# Designing a minibinder for U-box domain-containing protein 28

The target is the U-box domain of U-box domain-containing protein 28 from Arabidopsis thaliana.

Target sequence: TVPCFFKCPISLDVMKSPVSLSTGVTYDRVSIQRWLDDGNNTCPATMQILQNKEFVPNLTLHRLIDHWSDSINRR

Starting binder sequence: PSKKVLLFLAIFKEVPAEDVERYGPEVDALIDKHMEAIMKAPPEDVDKLLAELDKDMKALKARIIAKRANQ

Predicted complex (target, then binder):
């Protein structure tokens, strides 16, 4: 079973490139980039207005997802 | 935001930002505890260990919410 924190709140799929907004909520990079490119200035999960549109890689979550993916491939 | 802040909020969407610094070390420690076991586990055990991490994170969230209610 896929842990809920592996899933992007926008796409509902397992994240390929998890990135975090200044609100701390993590999304798949493609999904949050598209959200912002569409002219939105809110964090979709919290509906809070963003002070900035910067996002940074969530490397710990990325390591967990990659390890999980590798484990199912080795089964 | 710090690495601890990013990990904390990614898991606890409803926690106010003011409290993240206070509880961030607990979240990091919990993740660190589980990370070693998960990364060393045989492939057949990884799903089970991830479910244990998820369970412990939800329990930690509940404790944080309860502590805020008593403040």
């Amino acid at each position: 079973t896929v842990p809920c924190f592996f899933k992007c709140p926008i796409s509902l799929d397992v994240m390929k490139s998890p990135v975090s907004l200044s609100t701390g909520v993590t999304y798949d990079r493609v999904s949050i980039q598209r959200w912002l490119d569409d002219g939105n200035n809110t964090c979709p999960a919290t509906m809070q207005i963003l002070q900035n549109k910067e996002f940074v890689p969530n490397l710990t979550l990325h390591r967990l997802i990659d390890h999980w993916s590798d484990s199912i491939n080795r089964r | 935001p710090s690495k601890k802040v990013l990990l904390f909020l990614a898991i606890f969407k409803e926690v106010p930002a003011e409290d993240v610094e206070r509880y961030g070390p607990e979240v990091d420690a919990l993740i660190d505890k589980h990370m070693e076991a998960i990364m060393k586990a045989p492939p057949e055990d990884v799903d089970k260990l991830l479910a244990e991490l998820d369970k412990d994170m939800k329990a930690l969230k509940a404790r944080i919410i309860a502590k805020r209610a008593n403040q």

Every structure and outcome here comes from computed predictions, not from measurement.

## 1. M39H

Problem: How is predicted binding affected by M39H, in the binder's second helix?

Solution: Negatively. In the starting design, which serves as the parent sequence, M39 rests against the target's H67. The variant cannot be placed reliably, so its contacts are unknown, but a rigid, polar ring may fit here less well than flexible methionine.

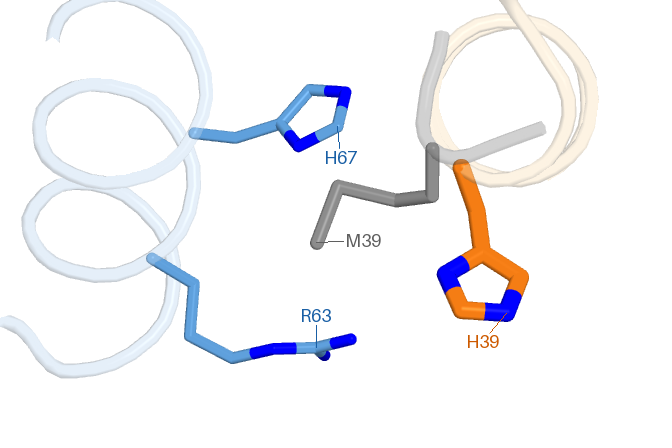
M39H laid onto the parent's pose near target R63 and H67, with the old side chain gray, the new one orange and target residues blue. Only one of the repeated predictions is pictured each time, with dashes for its possible hydrogen bonds; the text goes by what most predictions agree on, which may be fewer bonds.

## 2. M39S+V46S

Problem: Would the M39S+V46S variant hurt the binder's grip on the target?

Solution: Yes, it is predicted to weaken binding. The parent's M39 and V46, on the second and third helices, both meet target H67, and V46 also reaches target S71. Serines offer less nonpolar surface, a plausible cost, though the variant's position is uncertain and neither substitution is tested alone.

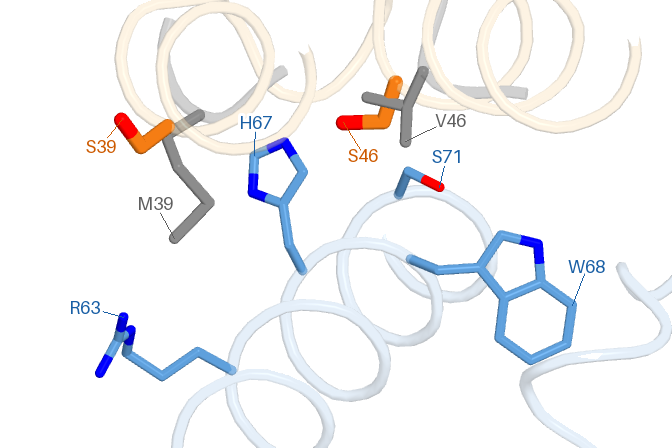
M39S+V46S with target R63, H67, W68 and S71.

## 3. I31H

Problem: True or false: relative to the parent sequence, I31H would favor binding.

Solution: False; it is expected to disfavor binding. I31, in the binder's second helix, only grazes target T60, and the variant has no dependable placement. So faint a contact does not explain the loss. Histidine might instead disturb the binder's own packing.

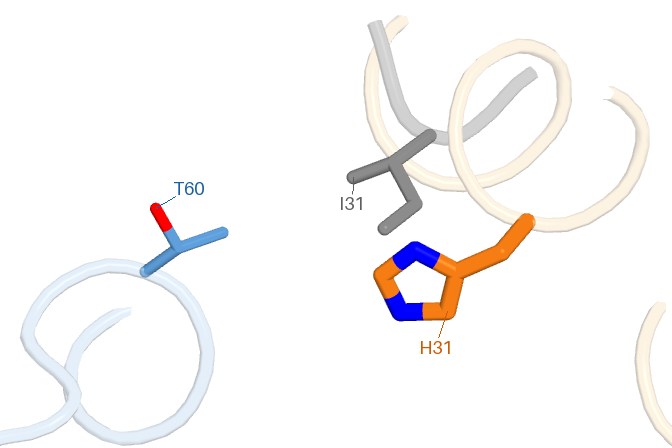
I31H with target T60.

## 4. I38L

Problem: Does I38L, in the second helix, affect how the binder binds the target?

Solution: It seems to: predicted binding weakens. The parent's I38 makes a backbone hydrogen bond to target H67, while the variant's contacts cannot be assigned. Leucine matches isoleucine in size but branches farther from the backbone, which suggests that shape matters here.

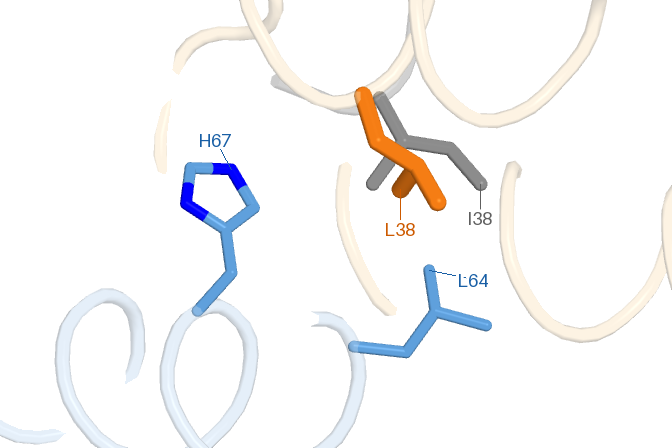
I38L laid onto the parent's pose, with target L64 and H67.

## 5. M39A

Problem: Up, down, or flat: predicted binding after M39A?

Solution: Down. No trustworthy arrangement emerges, but alanine is probably too short to replace methionine against target H67. Together with the histidine result, this suggests that binder position 39 benefits from both reach and nonpolar character.

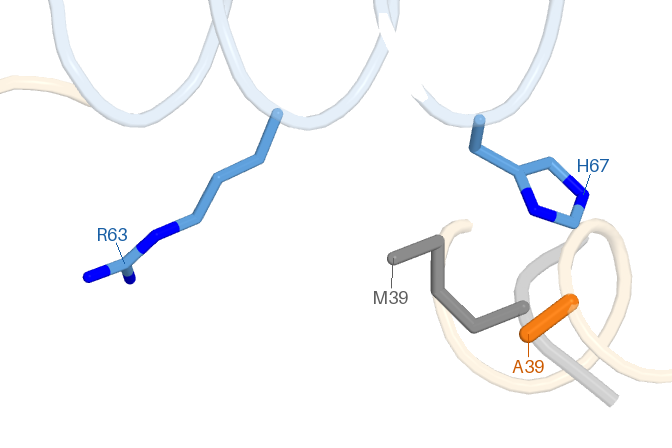
M39A with target R63 and H67.

## 6. I38L+M39K

Problem: Briefly, what does I38L+M39K do to modelled binding?

Solution: It impairs it. Both original residues contact target H67, and where their replacements lie is unclear. Lysine keeps methionine's length but adds a positive charge that may be unwelcome near target R63. I38L is already unfavorable alone, however, so lysine's share is unknown.

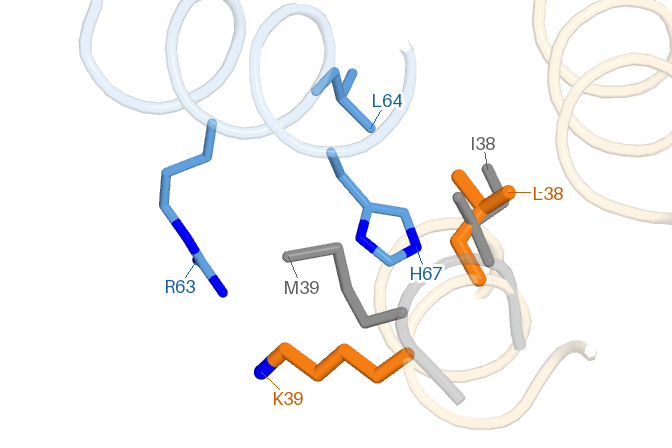
I38L+M39K laid onto the parent's pose, with target R63, L64 and H67.

## 7. L9I+I38L

Problem: How is computed binding affected by L9I+I38L?

Solution: Negatively. In the parent, L9 of the first helix lies against target G24, and I38 bonds to target H67. Both substitutions move a side-chain branch, and the resulting complex is too uncertain to read. I38L could account for the decline, so this says little about L9I.

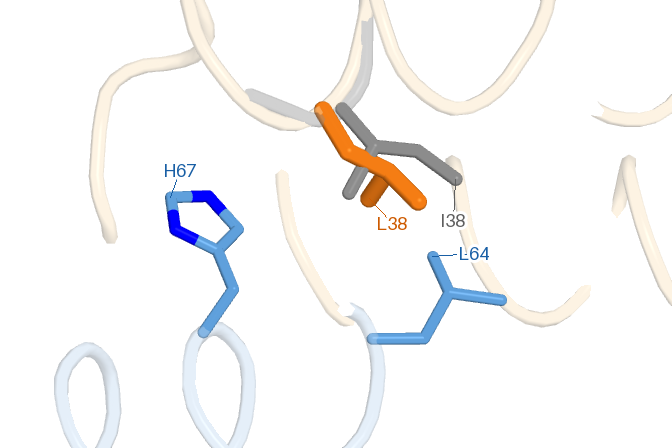
The I38L substitution laid onto the parent's pose, with target L64 and H67.

## 8. I38L+L50R

Problem: Would the I38L+L50R variant loosen the binder's hold?

Solution: Yes, weaker binding is predicted. L50, in the binder's third helix, nestles among the target's P3, F6 and W68. Charged arginine seems a poor match for that hydrophobic patch, but the variant has no reliable placement and also carries the unfavorable I38L.

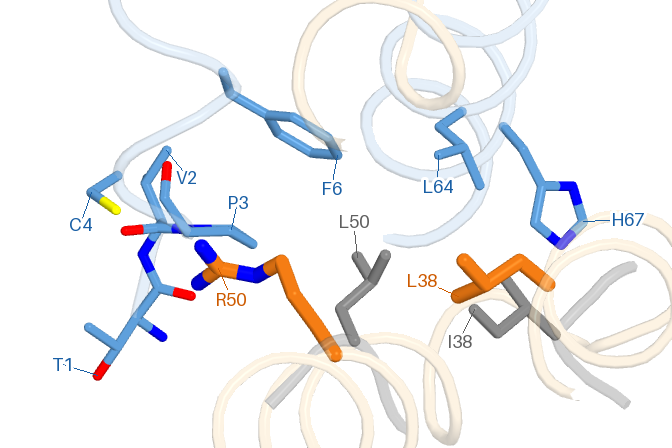
I38L+L50R with target residues including P3, F6, L64 and H67.

## 9. K3P

Problem: True or false: compared with the parent sequence, K3P would favor binding.

Solution: True; predicted binding improves greatly. K3, at the start of the binder's first helix, has no consistent target contact, whereas proline there makes a backbone hydrogen bond to target T60. Binder L6 gains a backbone hydrogen bond to target N58, and binder L7 now meets the target's F5 and L61.

Proline restricts the backbone and is well tolerated in a helix's first turn, so it may settle this whole segment against the target. K3P is carried forward into the parent sequence.

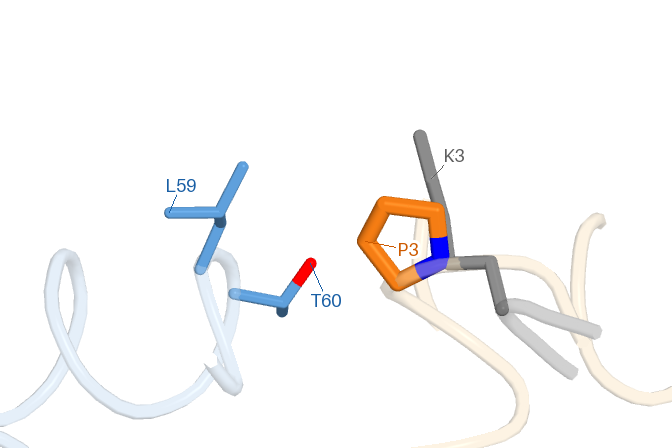
K3P with target L59 and T60.

## 10. M39D

Problem: Does M39D change how the binder binds the target?

Solution: It appears to: modelled binding weakens. In the current parent, M39 lies across the target's R63, L64 and H67. Aspartate instead forms a salt bridge with R63 and a hydrogen bond to H67. Nearby packing rearranges, and the hydrogen bonds from binder I38 to target H67 and from binder D47 to target W68 disappear. The new polar pairings apparently cannot replace methionine's broad nonpolar contact.

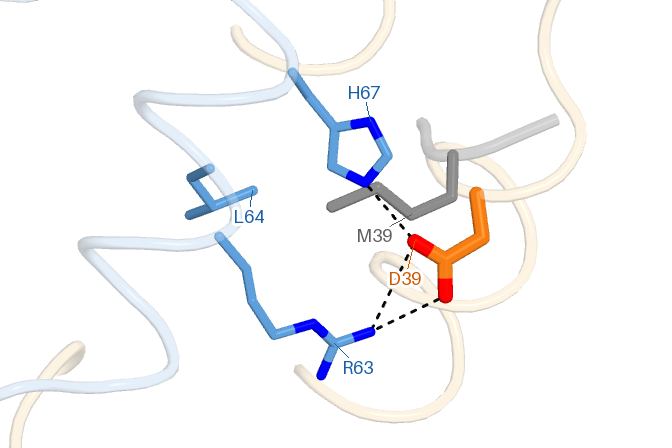
M39D with target R63, L64 and H67.

## 11. I38L

Problem: Up, down, or flat: expected binding after I38L, now that the parent carries K3P?

Solution: Down. Leucine keeps the backbone hydrogen bond to target H67 but gives up isoleucine's packing against target L64. Binder M39 also loses L64, and binder P3 loses its bond to target T60. The altered branching seems to unsettle contacts well beyond its own position.

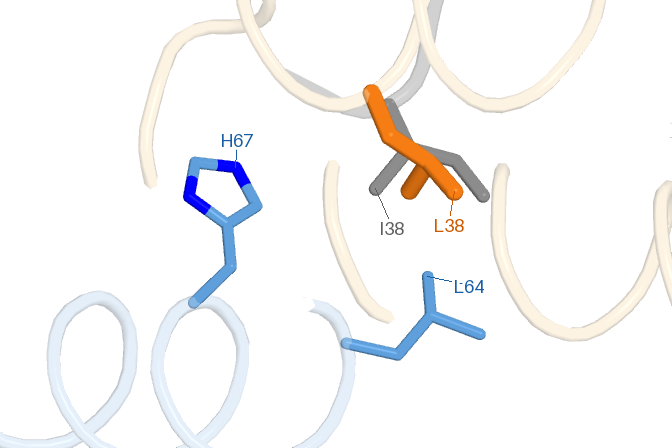
I38L with target L64 and H67.

## 12. A10D

Problem: In brief, what does A10D mean for predicted binding?

Solution: It impairs it. A10, in the binder's first helix, sits lightly beside the target's G24, T26, N58 and L61. Aspartate presses against N58, and the binder adopts a different pose. There may be too little room here for a larger, polar side chain.

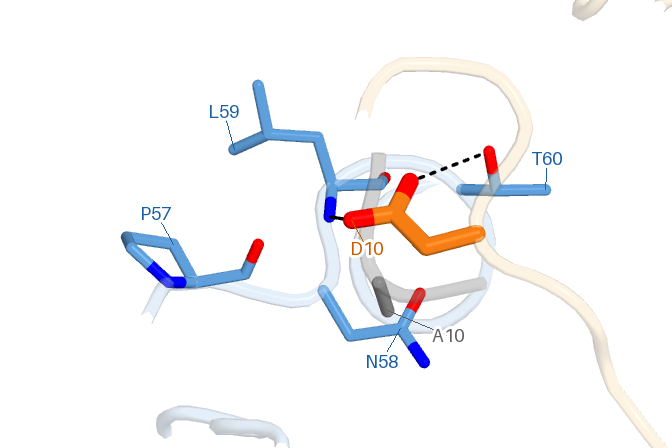
A10D with the old binder laid onto the new pose, showing target P57, N58, L59 and T60.

## 13. L50W

Problem: How does predicted binding respond to L50W?

Solution: Very negatively. Leucine fits against the target's P3, F6 and W68, whereas the tryptophan variant finds no convincing position. An aromatic ring might seem suited to aromatic neighbors, but this one is probably too bulky for the space.

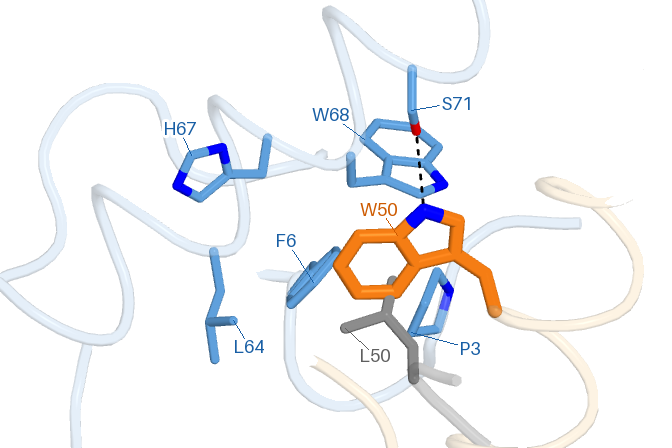
L50W with target P3, F6, L64, H67, W68 and S71.

## 14. A10Q+V46S

Problem: Would the A10Q+V46S variant hurt the binder's grip?

Solution: Yes, it is expected to weaken binding sharply. Unlike alanine, glutamine packs against target T26 and hydrogen-bonds to its side chain and backbone. Serine, however, only skims the target's H67, W68 and S71, where valine sits snugly. Binder P3 and L6 also lose their backbone bonds to target T60 and N58. These losses seem to outweigh the gains, though either substitution could be responsible.

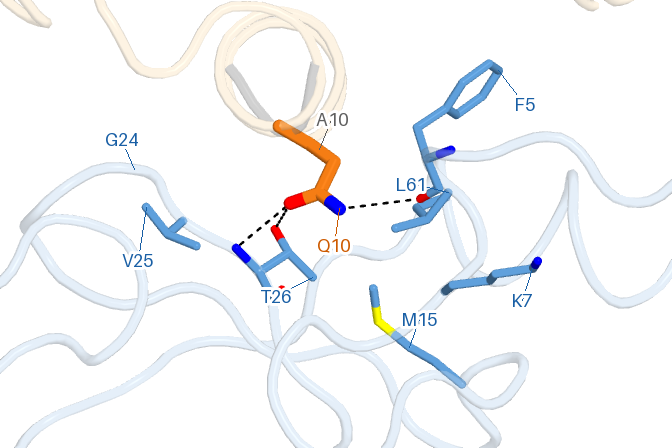
A10Q with target residues including G24, V25, T26 and L61.

## 15. K4N+K13P

Problem: True or false: relative to the parent sequence, K4N+K13P would favor binding.

Solution: True, and the predicted gain is large. In the binder's first helix, K4 merely brushes target T60, while asparagine hydrogen-bonds to it. In the following loop, position 13 trades a glancing contact with target A45 for one with target V25. Binder L7 loses contact with target F5.

The new bond may secure the helix, and proline may stiffen the loop, but their contributions cannot be separated. Both substitutions join the parent sequence.

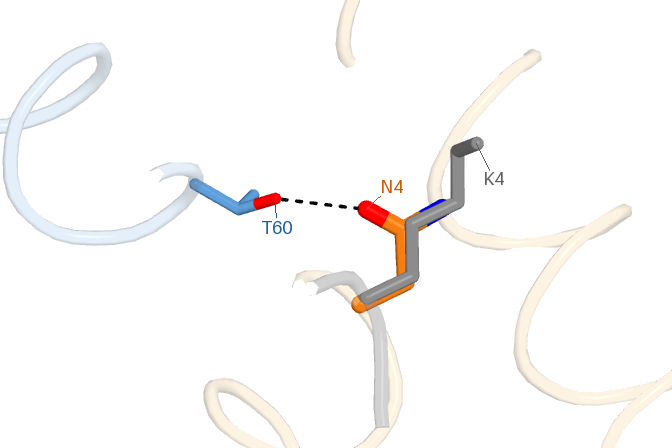
K4N with target T60.

## 16. I31V

Problem: Does I31V affect the binder's hold on the target?

Solution: It seems to: computed binding improves. Isoleucine and valine both make only slight contact with target T60, so the contacts offer no explanation. Since histidine is unfavorable here, a compact nonpolar residue may suit the binder's own packing. I31V is kept in the parent sequence.

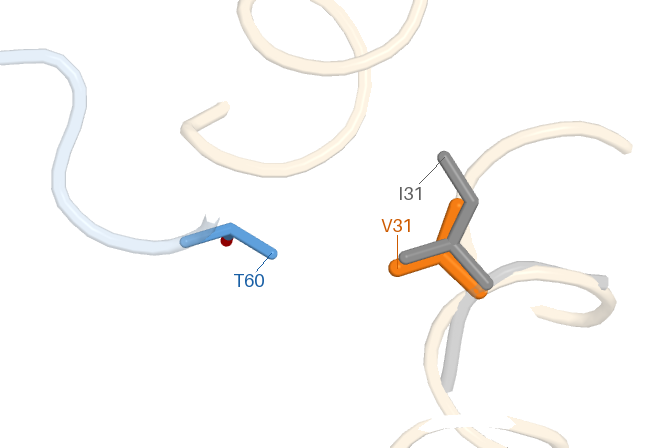
I31V with target T60.

## 17. L6P+M35S

Problem: Up, down, or flat: predicted binding after L6P+M35S?

Solution: Far down. Binder L6 leans on target S20 and makes a backbone hydrogen bond to target N58, but proline retains only faint contacts. In the second helix, M35 spans the target's T60, R63 and L64, while serine scarcely reaches L64. Binder L7 also loses target T60. Proline may distort the first helix and serine may leave a gap, and either could drive the decline.

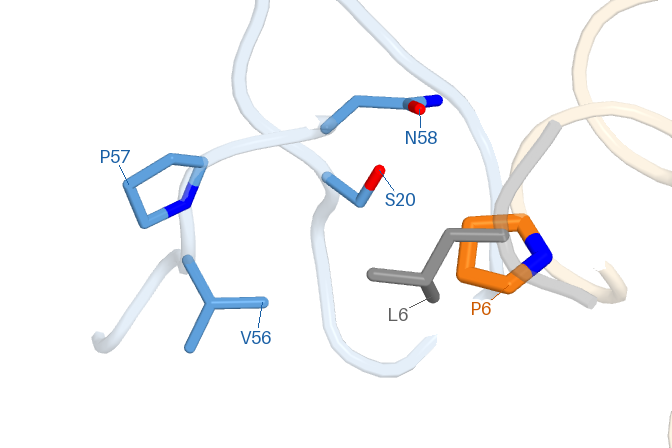
L6P with target S20, V56, P57 and N58.

## 18. P3S+P43W

Problem: Briefly, what does P3S+P43W do to modelled binding?

Solution: It has no clear effect. Serine replaces binder P3's backbone bond with hydrogen bonds to the backbone of target L59 and T60 and to the T60 side chain. In the third helix, tryptophan keeps P43's contacts with target S71 and R74 and adds target H67 and D70, but loses the backbone bond to target R75. Binder V46 also loses target W68. Gains and losses may cancel, and neither substitution is kept.

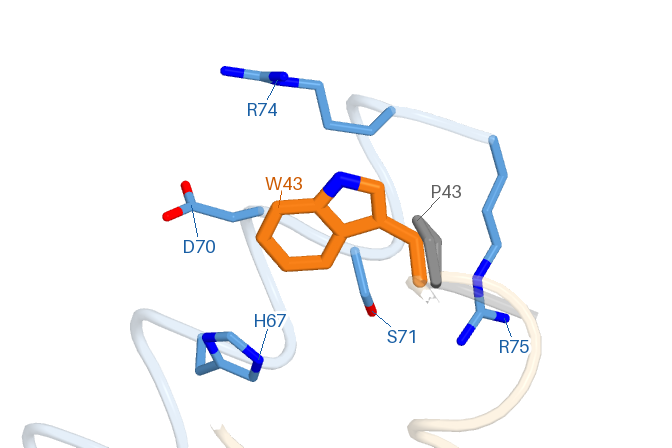
P43W with target H67, D70, S71, R74 and R75.

## What this target wants from a binder

The best design in the series carries K3P+K4N+K13P+I31V. It is predicted to bind far better than the start, with a confidently modelled interface.

Final binder sequence: PSPNVLLFLAIFPEVPAEDVERYGPEVDALVDKHMEAIMKAPPEDVDKLLAELDKDMKALKARIIAKRANQ

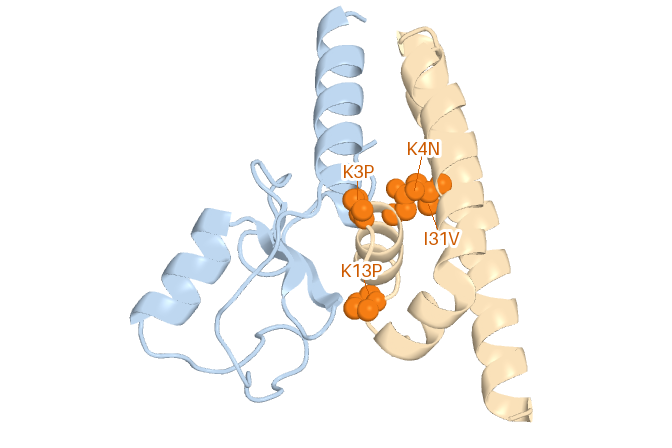
The final complex, with the target pale blue, the binder pale orange and side chains that differ from the start as orange spheres.

The predictions favor a first helix held by hydrogen bonds, from binder P3 and N4 to target T60 and from binder L6 to target N58. Nonpolar side chains support it: L6 meets target S20, L7 meets target T60, L61 and L64, L9 meets target G24, and I11 meets target F5. Proline is strongly preferred to lysine at binder position 3, though serine may also serve. N4 and P13 are supported only as a pair.

The other helices are favored when they offer well-fitted hydrophobic side chains. Binder M35, I38 and M39 together cover the target's T60, R63, L64 and H67, while binder V46 and L50 cover the target's F6, H67, W68 and S71. At the edge, binder P43 meets target S71, R74 and R75, and binder D47 hydrogen-bonds to target W68 and forms a salt bridge with R75. Small nonpolar residues fare best at binder positions 10 and 31.

The predictions argue against short or polar replacements for binder M39, leucine at 38, aspartate at 10, histidine at 31 and tryptophan at 50. Proline at 6, glutamine at 10, serine at 35 or 46 and arginine at 50 are also suspect, although each appears only in combination.